# Editing a minibinder against a bacterial PIN domain-containing protein

Target, a PIN domain-containing protein: MIYPTLTSIPDNADVLLDANIFIYAFAQKSSECLDLLKRCANEEVVGITTLEVVNEATHRLMLAEALDKGFITKGTADQLKKQRAKIPSLTNYWTSVSTIFQMNLLVLESDKQRLYQAHNIRSQYGLLTNDSLIIAAAMEYGIKLLATNDTDDMGTIPMISIYKPSDI

Starting minibinder: LPGLNEEEQQIVREAAKKPTFGTIRKIGLTPELAIILLEALVAFDEEKRATLVAQVIRAHEGGELNPKVLREMIERVAQ

All structures and binding outcomes here were computed predictions, not measurements.

## The second and third binder helices

The first design carried V42A. Val42, on the binder's third helix, rested against target Tyr141. With the running best (still the starting sequence) as the baseline, V42A sharply lowered predicted affinity for the target. The variant could not be placed on the target reliably. Alanine lacks valine's branching methyl groups, so it probably left too little nonpolar surface against the tyrosine ring.

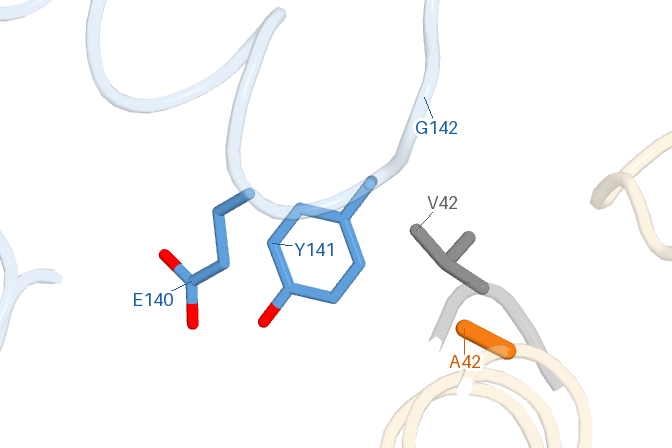
V42A is shown with target Glu140, Tyr141 and Gly142, with the old side chain in gray, the new one in orange and target residues in blue. Only one of the repeated predictions is pictured each time, with dashes for its possible hydrogen bonds; the text counts only contacts that most of the models share.

Next came R25Q, on the second helix. Binder Arg25 hydrogen-bonded to the backbone of target Glu43 and Val45 and lay against Glu43 and Val46. When this variant was assessed, its modelled binding was far weaker than that of the running best. No dependable bound arrangement emerged. Glutamine can donate hydrogen bonds, but it is shorter and uncharged, and may have been unable to engage that target loop.

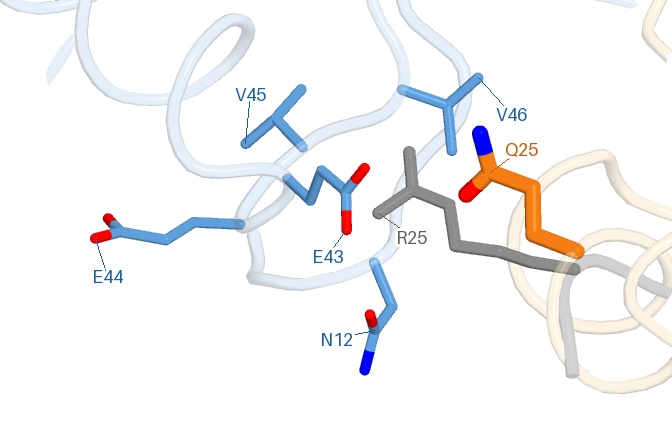
R25Q, laid onto the earlier design's pose, is shown with target Asn12, Glu43, Val45 and Val46.

A34Q changed a third-helix alanine that had no consistent contact with the target. Carrying A34Q, the binder was improved in predicted binding relative to the running best. Gln34 made no consistent contact either, so the contacts did not explain the gain. The edit was carried forward.

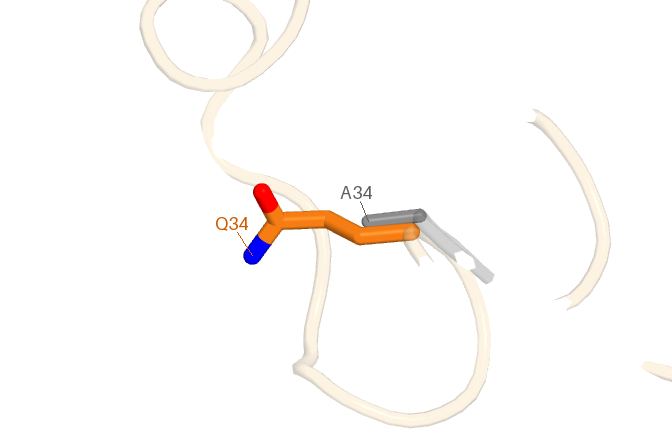
A34Q is shown with no target residue close enough to be drawn.

R25N was tried on this new running best, in which binder Arg25 hydrogen-bonded to target Asn12 and the Glu43 backbone and touched Val46. The R25N variant was predicted to bind much less strongly. Its position on the target was uncertain. Asparagine is shorter still than glutamine, which again suggested that polarity could not replace arginine's reach and charge.

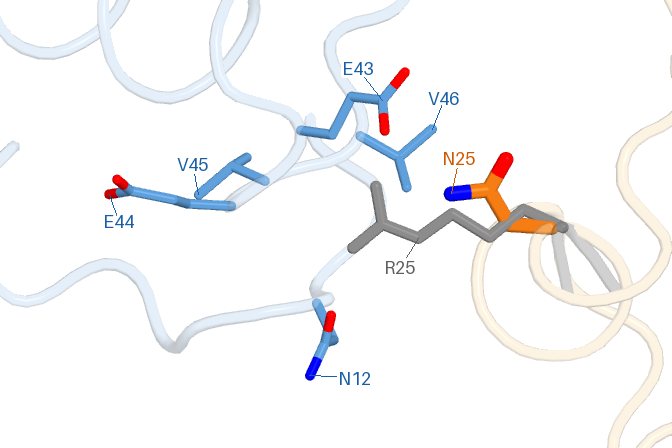
R25N is shown with target Asn12, Glu43, Val45 and Val46.

## The target's Glu140 and the Leu106 strand

E39D altered the binder's third helix where Glu39 leaned on target Tyr141, close to the likewise negative Glu140. It yielded a binder expected to grip the target far less firmly than the running best. Asp39 still touched Tyr141 and still sat near Glu140, so the contacts alone did not account for so large a drop. Possibly the shorter side chain covered the ring less well and had less freedom to turn its charge away.

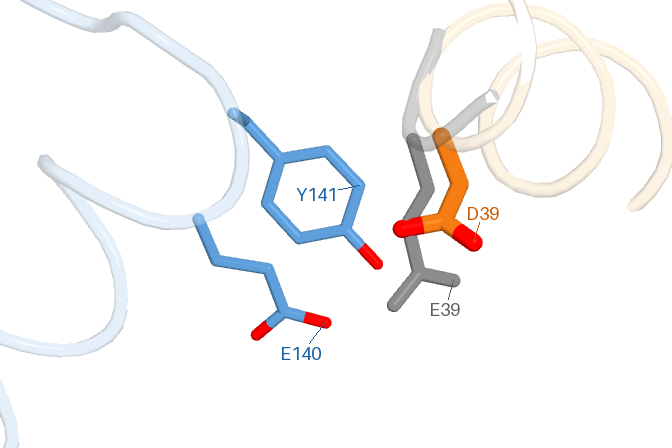
E39D is shown with target Glu140 and Tyr141.

P31E replaced a proline early in the binder's third helix that touched target Leu106. Against the running best, the edit lowered computed affinity. Glu31 kept the Leu106 contact and added a hydrogen bond to the target's Val107 backbone. That bond may not have repaid the cost of putting a charge beside a leucine, or of losing proline's rigidity near the start of the helix.

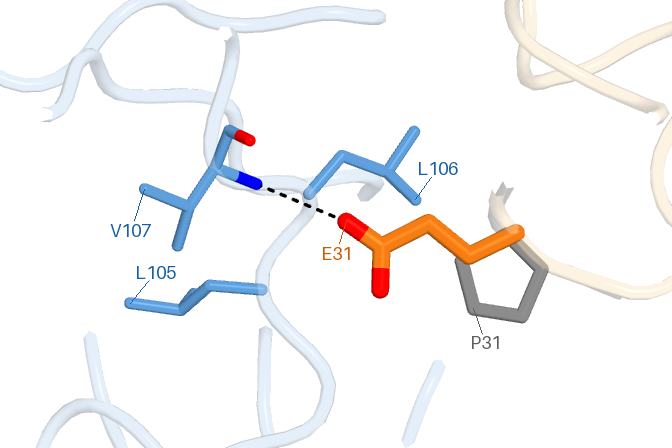
P31E is shown with target Leu105, Leu106 and Val107.

## The target's Glu43 loop and neighboring strands

R25Y returned to the binder arginine that bonded to target Asn12 and the Glu43 backbone. The predicted binding of this variant was much weaker than that of the running best. The model gave no trustworthy complex. Tyrosine is large, but its rigid, neutral ring probably could not reproduce the hydrogen bonds of a flexible chain ending in a guanidinium group.

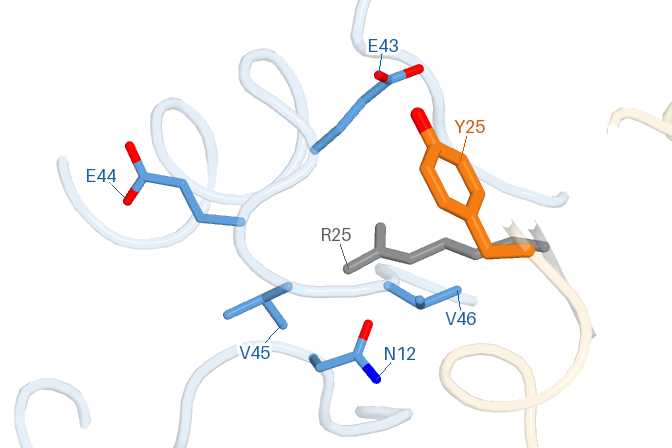
R25Y, laid onto the earlier design's pose, is shown with target Asn12, Glu43, Val45 and Val46.

I35Y edited the third helix, where binder Ile35 nestled against target Leu108 and Tyr141. Carrying it, the binder was impaired in modelled binding relative to the running best. Tyr35 kept those contacts, reached Leu106 and hydrogen-bonded to the Val107 backbone. Elsewhere, however, binder Gly22 lost its backbone hydrogen bond to target Asn12. The bulkier ring may have shifted the binder, gaining local contact at the expense of the overall fit.

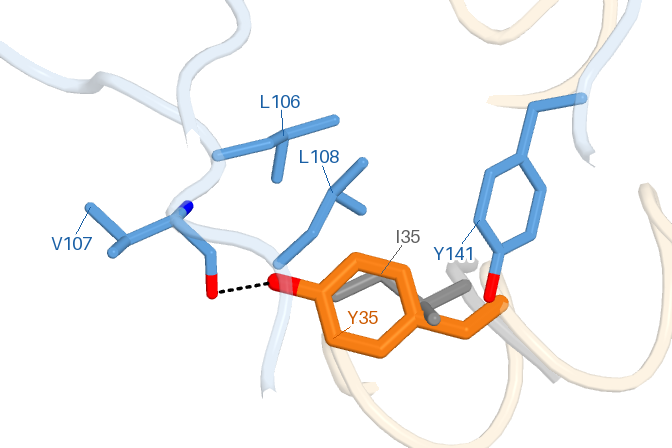
I35Y is shown with target Leu106, Val107, Leu108 and Tyr141.

R25I put a branched hydrocarbon in place of binder Arg25, which touched target Val46 alongside its bonds to Asn12 and Glu43. The variant was expected to bind far less strongly than the running best. It did not settle convincingly on the target. Isoleucine might suit Val46, but its side chain cannot form hydrogen bonds. Taken together, the replacements suggested that this site needed length, hydrogen-bond donors and positive charge in combination.

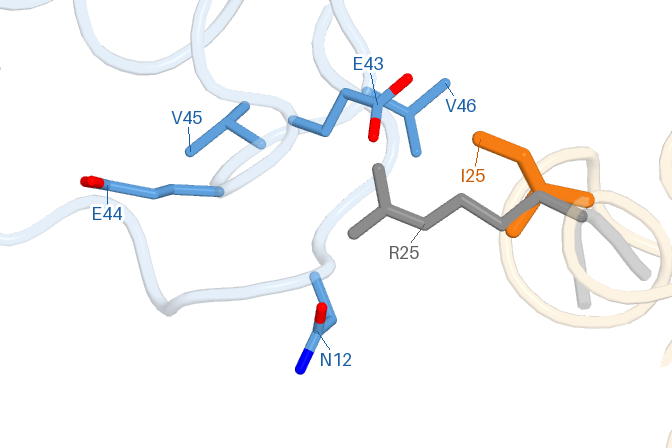
R25I is shown with target Asn12, Glu43, Val45 and Val46.

## Around the target's Tyr141 and Asp14

E39V removed the charge of binder Glu39, which lay on target Tyr141 near Glu140. It gave a binder predicted to hold the target much less firmly than the running best. No reliable binding mode was found, so removing the like charge was not sufficient. Valine is short and branches close to the backbone, which could have cost both reach and helix stability.

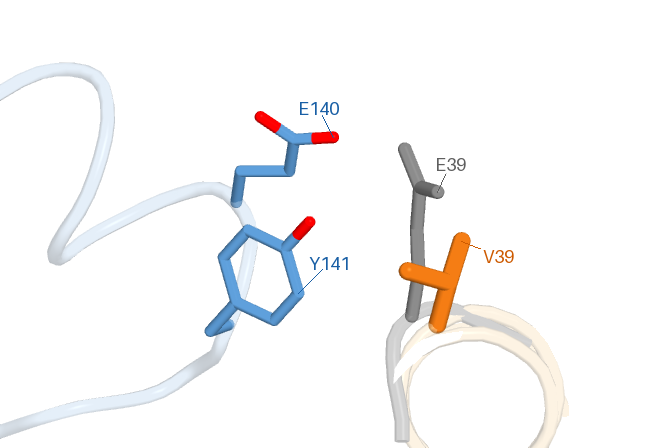
E39V is shown with target Glu140 and Tyr141.

L38P changed binder Leu38, another third-helix residue in contact with target Tyr141. Relative to the running best, it greatly reduced predicted affinity. The variant's placement was unreliable. Proline cannot donate the backbone hydrogen bond needed in the middle of a helix, and it likely distorted the segment presenting binder residues 35, 39 and 42.

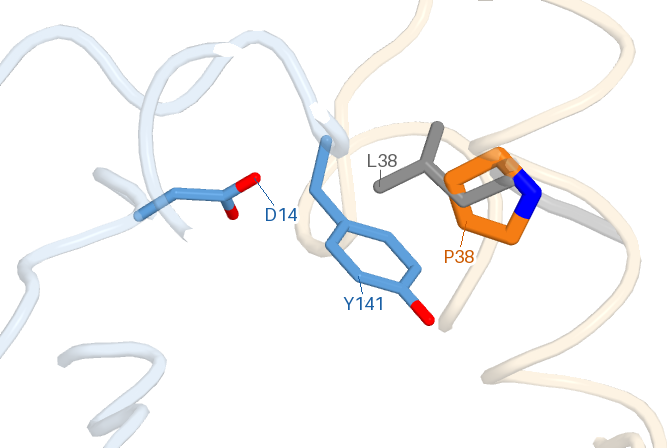
L38P is shown with target Asp14 and Tyr141.

F21W enlarged binder Phe21 on the second helix. Its ring sat among target Asp14, Val46, Ile48, Leu106 and Tyr141, while its backbone hydrogen-bonded to Asp14. The computed binding of the variant was far weaker than that of the running best. No credible complex was obtained. This largely hydrophobic pocket probably fitted phenylalanine too closely to accept an indole.

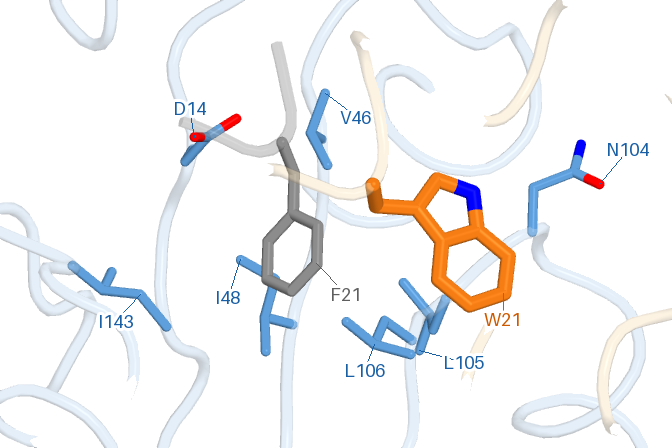
F21W is shown with target Asp14, Val46, Ile48, Leu106 and Ile143.

E39K reversed the charge of binder Glu39, still beside target Glu140 and touching Tyr141. With E39K, the binder's predicted binding improved over the running best. Lys39 lay along both target residues and formed a salt bridge with Glu140. Its long hydrocarbon stem apparently preserved the ring contact while its amine turned repulsion into attraction. The edit was kept, making A34Q+E39K the running best.

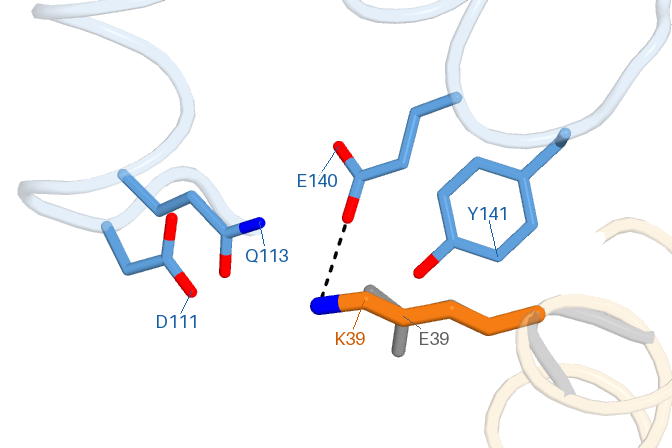
E39K is shown with target Asp111, Gln113, Glu140 and Tyr141.

L38Q put a polar side chain where binder Leu38 met target Tyr141. The variant was predicted to bind more strongly than the running best. Gln38 stayed against Tyr141 and also hydrogen-bonded to its backbone, while binder Phe21 gained contact with target Ile143. Unlike proline, glutamine is comfortable in a helix, and it seemed to add a polar anchor without giving up packing. L38Q was carried forward too.

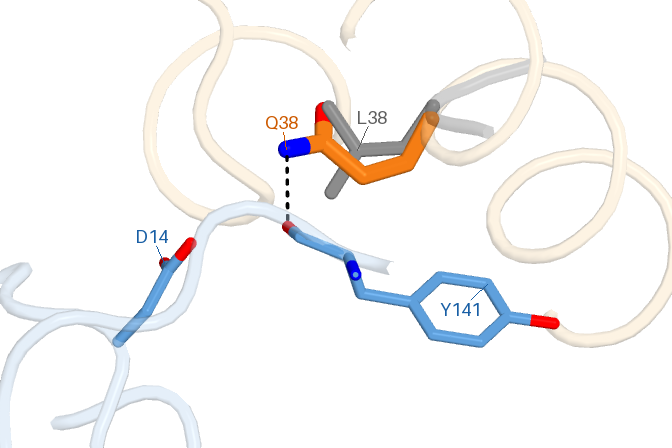
L38Q is shown with target Asp14 and Tyr141.

K39S shortened binder Lys39, which by then formed salt bridges with target Asp111 and Glu140 and lay against Glu140 and Tyr141. It yielded a binder modelled to grip the target less firmly than the running best. Ser39 retained only the Tyr141 contact, and binder Gly22 lost its backbone hydrogen bond to target Asn12. The lost salt bridges were the likeliest cause, consistent with a preference here for a long, positive side chain.

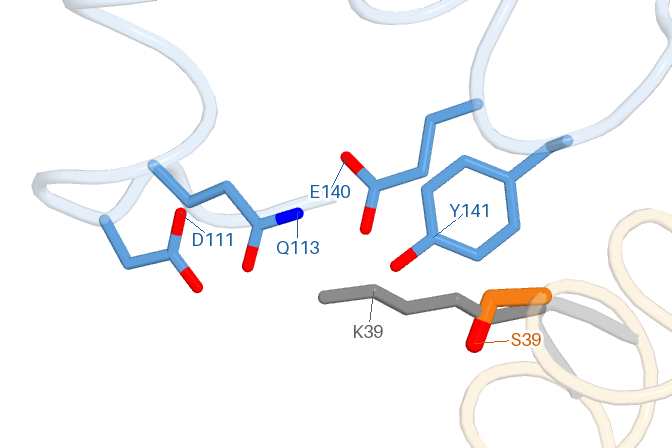
K39S is shown with target Asp111, Gln113, Glu140 and Tyr141.

## The whole interface

The best design overall was A34Q+L38Q+E39K. It was predicted to bind far better than the starting minibinder, and its interface was modelled with confidence.

Final sequence: LPGLNEEEQQIVREAAKKPTFGTIRKIGLTPELQIILQKALVAFDEEKRATLVAQVIRAHEGGELNPKVLREMIERVAQ

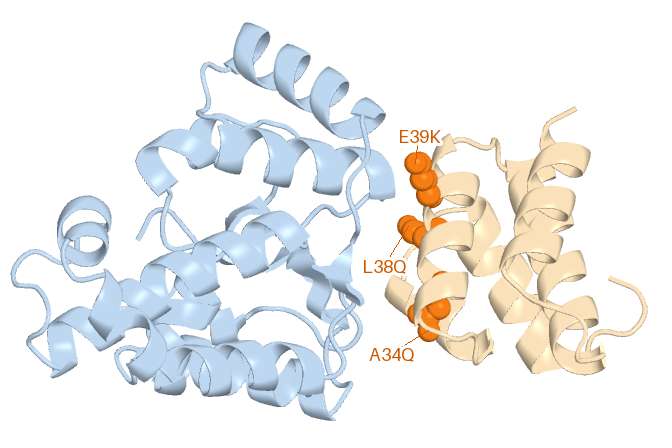
The whole final complex is shown with the target in pale blue, the binder in pale orange and the side chains changed by A34Q+L38Q+E39K as orange spheres.

On the binder's second helix, the predictions favored Phe21 in the pocket lined by target Val46, Ile48, Leu106, Tyr141 and Ile143. The backbone of binder Phe21 and Gly22 bonded to target Asp14, and that of Gly22 also to Asn12. Position 25 called for arginine, reaching target Asn12 and the Glu43 backbone.

On the third helix, they favored surrounding target Tyr141 with branched nonpolar side chains at 35 and 42, a glutamine at 38 that could reach its backbone, and a lysine at 39 paired with target Asp111 and Glu140. Proline was preferred to glutamate at 31, and glutamine to alanine at 34, the latter without an evident interface role.

The predictions argued against larger rings at binder positions 21 and 35, neutral replacements at 25, proline at 38, short or acidic residues at 39, and trimming Val42. New hydrogen bonds to the target's Val107 backbone did not bring better predicted binding, whereas the favored interface edits added a polar interaction while keeping their contact with Tyr141.